Substitutions in a minibinder against a phosphate-binding protein

The surface covered by this 77-residue minibinder is a mostly helical, lysine-rich patch, edged by strands and loops, on a phosphate ABC transporter substrate-binding protein from Gammaproteobacteria. All structures and binding outcomes here are predictions from modeled interfaces, not measurements.

Target sequence: MNTLKLTSCMAPNTDKFVKSLAEYLANRLNIQIEACLDISWQEREEGFDAGDIDICWICGLPYIWKVDKPISQVELLATPVLKGKRYRNTAVYYSDVVVHMDSPIRNFADLEGKRWSYNEPLSHSGTYVVRDHLAKMGKDYRYFGKVVESGAHQNSIKMILDKQIDASAIDSWVLELELKKHPELASKLRIIDTLGPSSFPPWMISKHVPVEFRRRIKHLLVEMHHDPVGRSILDKVEISHFAATEDKDYDPIRKMAQSAEKIEWAEI

Starting binder: GIKMTDEEREILEMFLEQLEKFGITLDEEDLENFTDENGWIDLKLLFAYYKFYYDNFADEDQDVDFFNWALEKYGEQ

Structure prediction before any mutation:
């Protein structure tokens, strides 16, 4: 095997990291690894499901849907662990509920009747964790006065800044990266609630890849932070290391998805 | 390079040392996000950002006295 294909269904502000990871692995495995990022996220996920793409970084919801089939063609590689004390050196993240700094909204209860955005309908961090939270309140999407699909967490942030919507749940890692890159935004935004913790999106591999390569790739990922080149790549996106997570680590996602699917959400 | 006065460098070094105690390390590329358009360090921006960070992301056991000192030093400029 001389060539592998790798893709990501994560936010576009991580594309440089994904390309760097592909190059890092290619160099250490002495093979070619193509980063397939010039196609839609739907095409990326479909290519991975079909076995045309070998490695995929994917949200916890698609993960559980792929592995909970009677016969799974994919397996867990490793999961990033974020830098920051809030994550307590575990492979989790949060969904931070963000409003404009000038907003009178102080907590989730104040959002009844307000304008809400979500990045996409099948996002855990932007949608399913919110559906789970609403279900626990005995509510559905009608709790909000308006619900708008923004297409990306960064678009939701812009809509809040432009006062086009009142609030959104933002992937905590995406928010931290955006704020680090554009620190002036810290004075324009406020976090009023935090949902989670949720299991962090894992890297997966197709079982069509020979087992020896799957094992070597997992080892390279888990050891990456011990390698100065690897550590430099991880530091750019505030990742501490890759953890050798197991399927049971995604049981919180399973429970939230079950709860979320019991309530209605806005039609796409 | 990032441009700064000797006083700004001393204050930045003290601040970075405190961040390391909390497990946060900033390299030169990171610090470039906290510069004005002429390349001068913007310590007020840096401190406001990390106040936001500690108010929202840090462990509840974090000591905030350092950030209050930094904001008092630079929040009036």
């Amino acid at each position: 095997m001389n060539t592998l294909k790798l893709t990501s269904c994560m936010a576009p502000n991580t594309d440089k990291f994904v390309k760097s990871l592909a190059e890092y692995l290619a160099n250490r495995l002495n093979i070619q690894i193509e980063a397939c990022l010039d196609i839609s996220w739907q095409e990326r996920e479909e290519g991975f499901d079909a076995g045309d793409i070998d490695i995929c970084w994917i949200c916890g919801l698609p993960y559980i849907w792929k592995v909970d089939k009677p016969i799974s063609q994919v397996e867990l590689l490793a999961t990033p662990v974020l830098k920051g004390k809030r994550y307590r050196n575990t492979a989790v993240y949060y969904s931070d509920v963000v409003v404009h700094m000038d907003s009178p909204i102080r907590n989730f209860a104040d959002l009844e009747g307000k304008r809400w955005s979500y990045n996409e309908p099948l996002s855990h961090s932007g949608t399913y964790v919110v559906r789970d939270h609403l279900a626990k309140m005995g509510k559905d999407y009608r709790y909000f006065g308006k619900v708008v699909e923004s297409g990306a967490h960064q678009n939701s942030i812009k809509m809040i800044l432009d006062k086009q919507i009142d609030a959104s749940a933002i992937d905590s890692w995406v928010l931290e990266l955006e704020l680090k890159k554009h620190p002036e935004l810290a004075s324009k935004l406020r976090i009023i609630d935090t949902l989670g913790p949720s299991s962090f999106p894992p890297w997966m591999i197709s079982k069509h890849v020979p087992v020896e390569f799957r094992r070597r790739i997992k080892h390279l990922l888990v050891e990456m932070h011990h390698d100065p080149v690897g550590r430099s790549i991880l530091d750019k996106v505030e990742i501490s290391h890759f953890a050798a997570t197991e399927d049971k680590d995604y049981d919180p996602i399973r429970k939230m998805a079950q709860s979320a699917e019991k309530i209605e959400w806005a039609e796409i | 390079g990032i441009k700064m006065t000797d006083e700004e460098r001393e204050i930045l070094e003290m601040f970075l040392e405190q961040l390391e105690k909390f497990g946060i390390t900033l390299d030169e590329e990171d610090l470039e996000n906290f510069t004005d358009e002429n390349g001068w360090i913007d310590l007020k921006l840096l401190f406001a950002y990390y106040k936001f960070y500690y108010d929202n992301f840090a462990d509840e056991d974090q000591d905030v006295d350092f950030f209050n000192w930094a904001l008092e030093k630079y929040g009036e400029q």

Every substitution is made in the binder. Each trial is built on and compared with the template, the best design so far.

1. Q: In helix 3, Leu45 rests on target Pro183 and Glu184, Tyr53 grazes target Gly84 and Lys85, and Asn56 meets target Ile191. What does Leu45Lys/Tyr53Ile/Asn56Asp do?

A: It is predicted to destabilize the complex, and no reliable pose emerges. Placing charges against nonpolar proline and isoleucine may be costly, but the three effects cannot be separated.

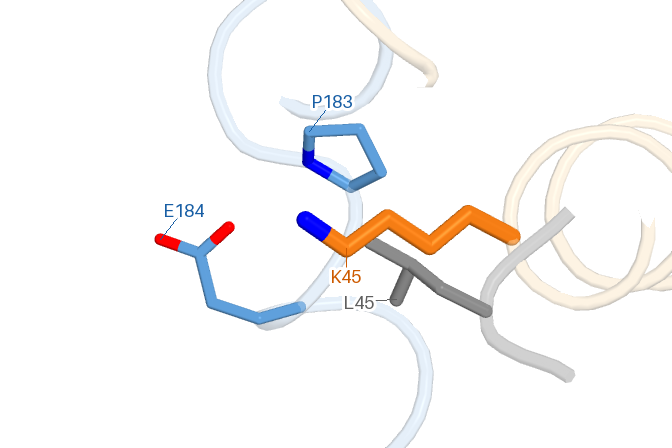
Leu45Lys beside target Pro183 and Glu184, with the old side chain gray, the new one orange and target residues blue. Throughout, dashed lines are the polar contacts of just the one model drawn; the text goes by what most predictions agree on, which may be fewer bonds.

2. Q: Phe52, in helix 3, lies against target Leu179, Ala186 and Ile191. How does Phe52Asp fare?

A: The substitution is computed to be unfavorable, leaving the binder's placement uncertain. A short, charged aspartate probably cannot replace a ring that covers three hydrophobic side chains.

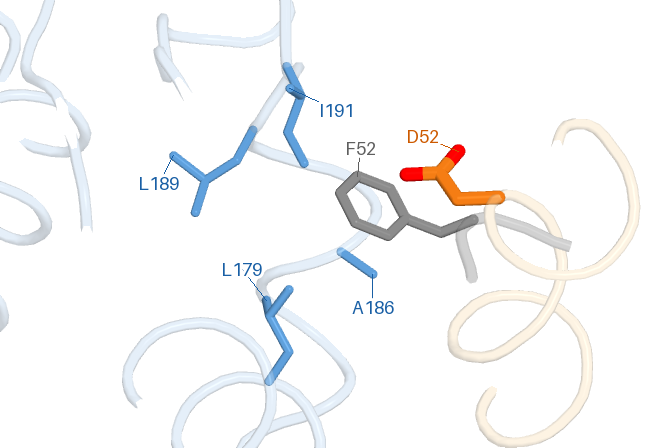
Phe52Asp overlaid on the template's pose, near target Leu179, Ala186, Leu189 and Ile191.

3. Q: Phe22 in helix 1 brushes target Lys85. Loop residue Leu26 brushes target Lys180, with which Asp30 in helix 2 packs and forms a salt bridge. What follows from Phe22Glu/Leu26Arg/Asp30Asn?

A: The set is predicted to be damaging, with no dependable pose. Removing an acid and adding a base near Lys180 could contribute, as could losing two hydrophobic side chains.

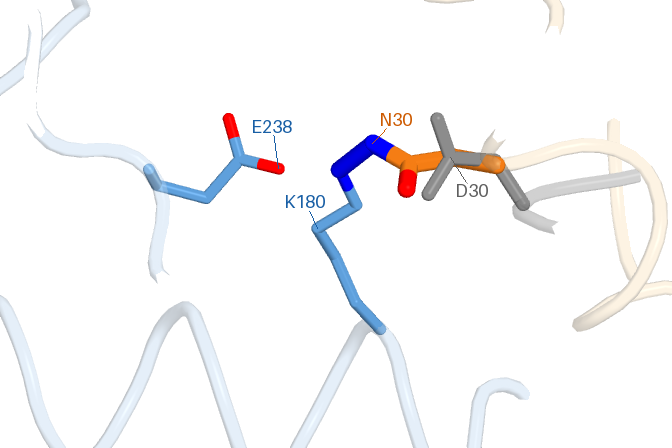
Asp30Asn with target Lys180 and Glu238.

4. Q: Tyr49, in helix 3, spans target Leu179, Lys180 and Pro183. What is the effect of Tyr49Lys?

A: Lysine is computed to be unfavorable, and the model settles on no clear arrangement. It likely lacks the shape to cover this surface, and it brings positive charge toward Lys180.

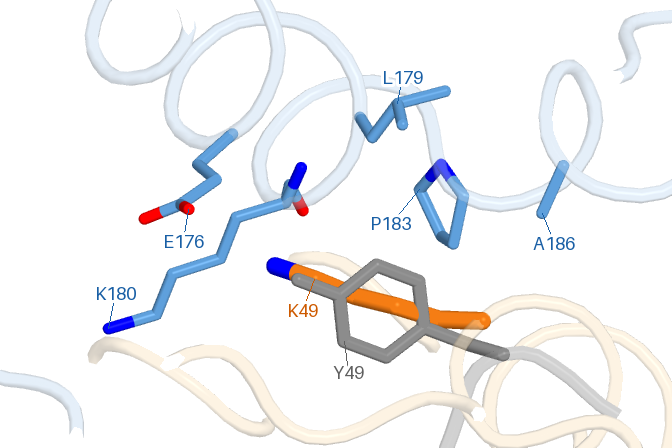
Tyr49Lys overlaid on the template's pose, near target Leu179, Lys180 and Pro183.

5. Q: Tyr53 makes only glancing contact with target Gly84 and Lys85. How does Tyr53Asp compare?

A: It is predicted to destabilize the complex and yields no trustworthy pose. Such light contacts do not explain the loss; the ring may support the binder's own fold.

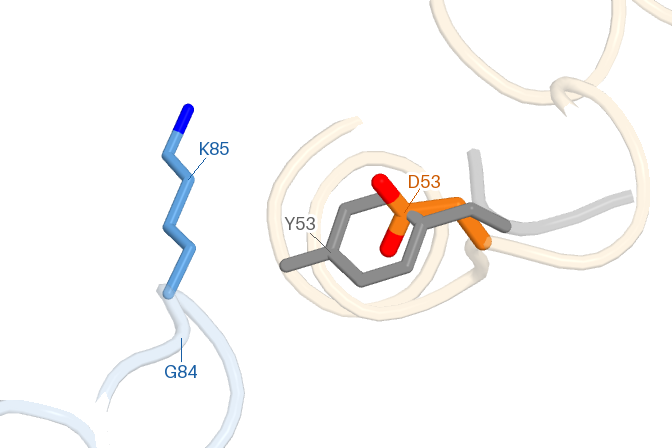
Tyr53Asp with target Gly84 and Lys85.

6. Q: Tyr49Phe removes the hydroxyl from the ring lying over target Leu179, Lys180 and Pro183. What happens?

A: This too is predicted to be damaging, and the docking becomes uncertain. Since neither lysine nor phenylalanine substitutes well, both ring and hydroxyl may matter, although no hydrogen bond to the target accounts for the hydroxyl's role.

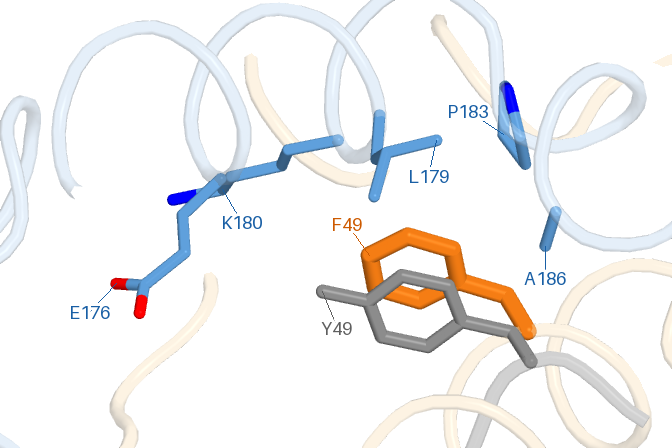
Tyr49Phe with target Leu179, Lys180 and Pro183.

7. Q: Loop residue Asp27 skims target Lys236, with which Glu29 in helix 2 forms a salt bridge. Asn33 hydrogen-bonds to the backbone of target Lys180 and leans on target Lys181. What does Asp27Glu/Glu29Gln/Asn33Ser do?

A: The combination is computed to be unfavorable, without a reliable pose. Serine may be too short to reach the Lys180 backbone, though this trial cannot single out a cause.

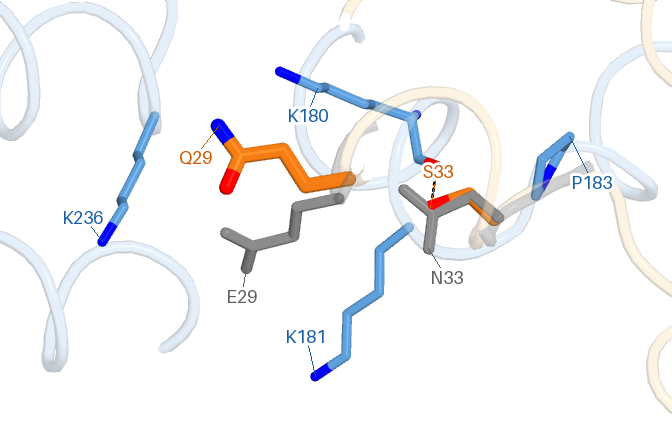
Asn33Ser and Glu29Gln with target Lys180, Lys181, Pro183 and Lys236.

8. Q: Gln62, in a loop, only just reaches target Lys85. What comes of Gln62Asn?

A: It is predicted to stabilize the complex, and the variant becomes the template. Asn62 has no steady target contact, and Phe52 loses its contact with target Ile191. The contacts do not explain the gain, which might reflect a changed loop conformation.

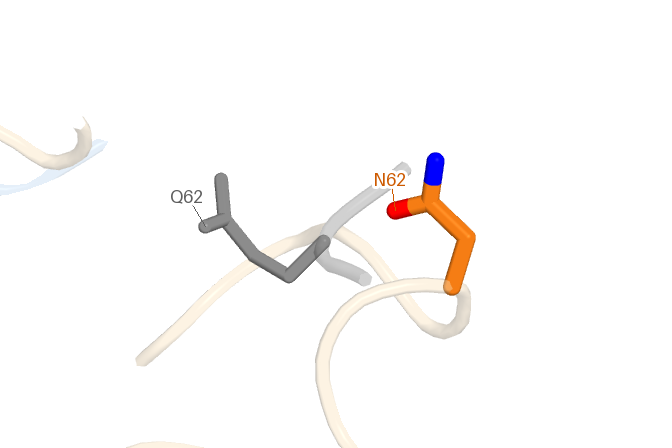
Gln62Asn, with the previous binder overlaid on the new pose and no target residue close enough to draw.

9. Q: Loop residue Ile24 and helix 4 residues Leu71 and Tyr74 have no steady contact with the target. How does Ile24Val/Leu71Lys/Tyr74Phe fare?

A: It is predicted to be strongly advantageous, and all three substitutions join Asn62 in the template. Val24 grazes target Glu238, while Lys71 and Phe74 stay off the interface. Thr25 gains a backbone hydrogen bond to target Lys180, Leu26 settles against that lysine, and Phe52 regains target Ile191. Phe57 leaves target Glu176 and Ile191, and Asp59 loses its salt bridge to target Arg88. Repacking within the binder may reseat it, but no single substitution can take the credit.

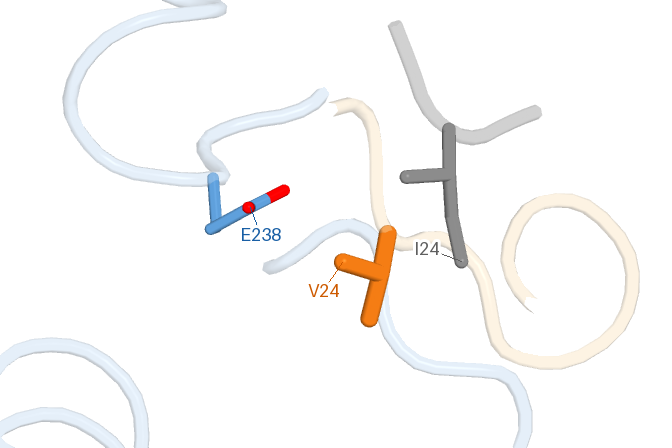
Ile24Val with target Glu238.

10. Q: Glu29 pairs with target Lys236, Phe34 in helix 2 rests on target Pro183, and Phe52 covers target Leu179, Ala186 and Ile191. What does Glu29Lys/Phe34Tyr/Phe52Asp do?

A: A large destabilization is predicted, and no convincing pose remains. Phe52Asp is a plausible cause, given its result alone in trial 2, though the others may contribute.

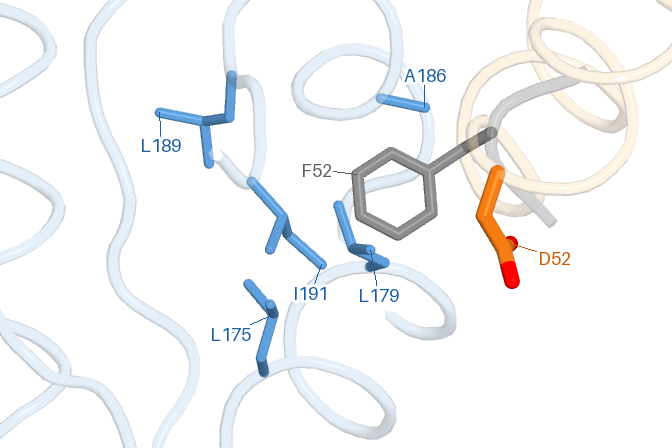
Phe52Asp overlaid on the template's pose, near target Leu175, Leu179, Ala186, Leu189 and Ile191.

11. Q: In this template, Tyr53 lightly touches target Glu176. What is the effect of Tyr53Lys?

A: It is computed to be highly unfavorable, with the binder's position unresolved despite the nearby opposite charge. Both acid and base fare poorly here, which suggests that the ring serves a structural role.

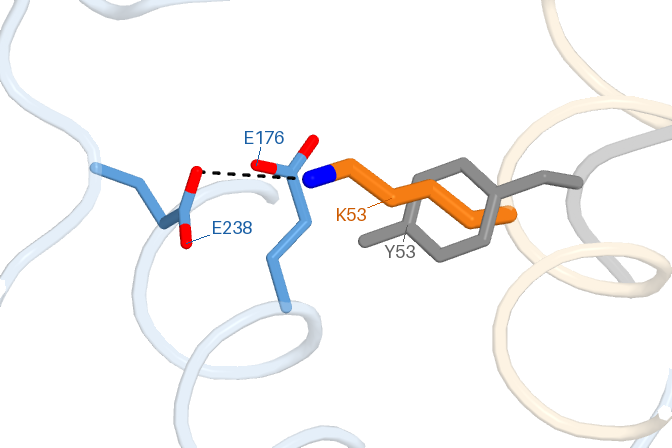
Tyr53Lys with target Glu176 and Glu238.

12. Q: Asn38 in a loop and Leu43 in helix 3 make no lasting target contact, while Leu45 lies on target Pro183 and Glu184. How does Asn38Asp/Leu43Phe/Leu45Thr compare?

A: The set is predicted to be tolerated, with little change, and the template stays. Asp38 and Phe43 remain off the interface. Thr45 keeps Pro183 but loses Glu184, so a compact side chain reaching the proline may suffice.

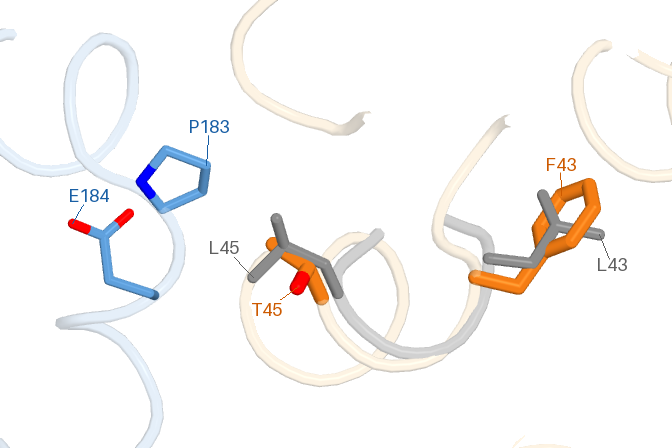
Leu45Thr and Leu43Phe with target Pro183 and Glu184.

13. Q: Phe22 now shares a backbone-to-backbone hydrogen bond with target Lys85. What follows from Phe22Gly?

A: Glycine is predicted to be severely damaging. It only brushes Lys85, and Asp59 loses a salt bridge to that residue. Thr25 and Leu26 release target Lys180, while Phe57 gains target Leu175, Glu176 and Ile191. Glycine retains the atoms for the backbone bond, so the ring probably helps hold them in position.

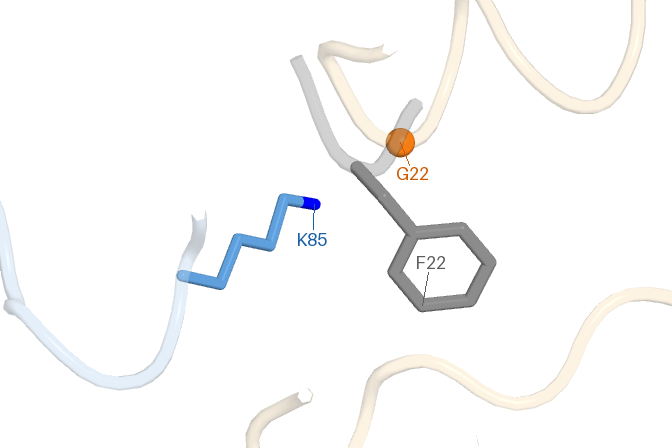
Phe22Gly near target Lys85, with the previous binder overlaid on the new pose.

14. Q: Phe22 bonds to the backbone of target Lys85, Phe34 and Leu45 both meet target Pro183, and Leu45 also reaches target Glu184. What does Phe22Leu/Phe34Leu/Leu45Phe do?

A: It is predicted to destabilize the complex greatly. Leu22 lacks the backbone bond and only skims target Gly84 and Lys85. Leu34 keeps Pro183, but Phe45 merely grazes Glu184, and Glu29 loses its salt bridge to target Lys236. Shape seems to matter beyond hydrophobicity, though the responsible position is not isolated.

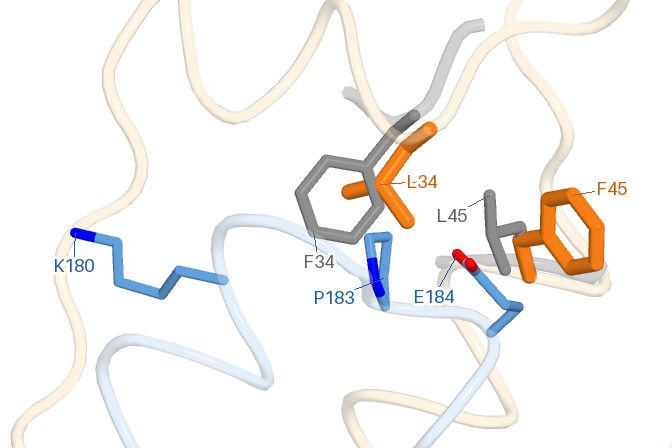
Leu45Phe and Phe34Leu with target Lys180, Pro183 and Glu184.

15. Q: Lys21 in helix 1 brushes target Lys85, while Glu29 and Asp30 form salt bridges with target Lys236 and Lys180, respectively. How does Lys21Met/Glu29Lys/Asp30Glu fare?

A: It is computed to be roughly neutral and is not carried forward. Met21 still brushes Lys85, and Lys29 has no steady partner. Glu30 preserves the packing and salt bridge with Lys180, although it approaches the like charge of target Glu238. Either acid appears able to serve here.

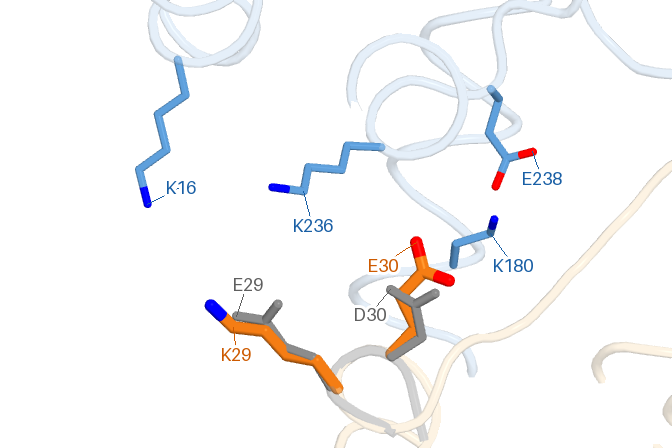
Asp30Glu and Glu29Lys with target Lys16, Lys180, Lys236 and Glu238.

16. Q: Glu29Lys alone reverses the charge that pairs with target Lys236. What happens?

A: The reversal is predicted to be tolerated, leaving the result about level and the template unchanged. Lys29 makes no steady contact, and Asp27 also loses its salt bridge to Lys236. These pairs probably add little, as is common when water competes for exposed charges.

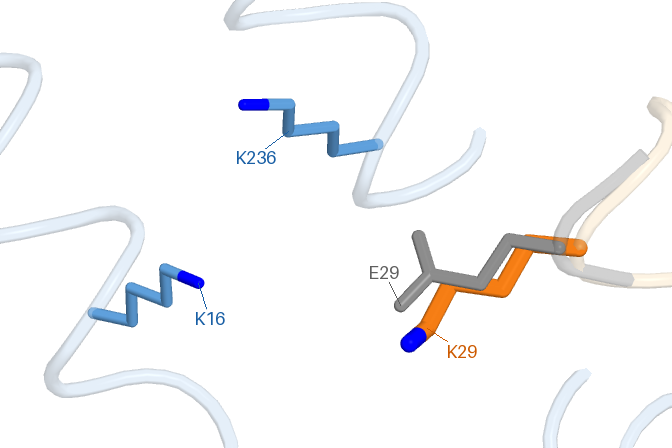
Glu29Lys with target Lys16 and Lys236.

The best design comes from trial 9 and carries Ile24Val/Gln62Asn/Leu71Lys/Tyr74Phe. It is predicted to bind far better than the starting design, with a confidently modeled interface.

Final binder: GIKMTDEEREILEMFLEQLEKFGVTLDEEDLENFTDENGWIDLKLLFAYYKFYYDNFADEDNDVDFFNWAKEKFGEQ

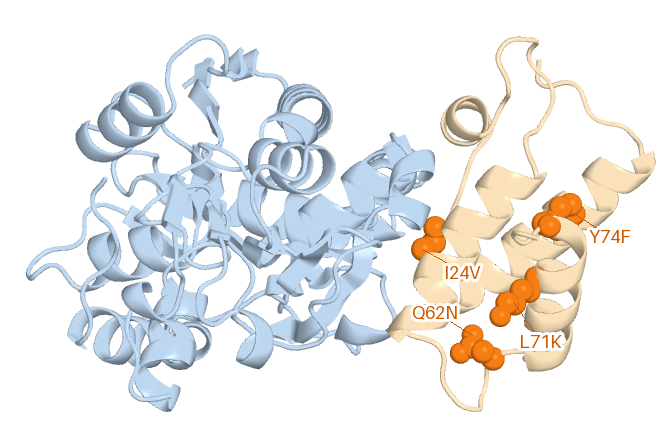
The final complex, with the target pale blue, the binder pale orange and side chains that differ from the start as orange spheres.

Against this target, the predictions favor a hydrophobic center: binder Phe52 over target Leu179, Ala186 and Ile191, and tyrosine at position 49 over target Leu179, Lys180 and Pro183. Binder Phe34 and a leucine or threonine at 45 complete the cover on Pro183.

Target Lys180 is held by an acid at binder position 30, hydrogen bonds from Thr25 and Asn33, and packing from Leu26. Target Lys85 pairs with binder Asp59 and Asp61 and with the backbone of Phe22. The salt bridges to target Lys236 appear dispensable.

The predictions argue against charged replacements at binder positions 49, 52 and 53, against removing the Tyr49 hydroxyl, and against losing the Phe22 ring. They also favor exploring positions with little direct target contact, since both predicted gains come from such sites.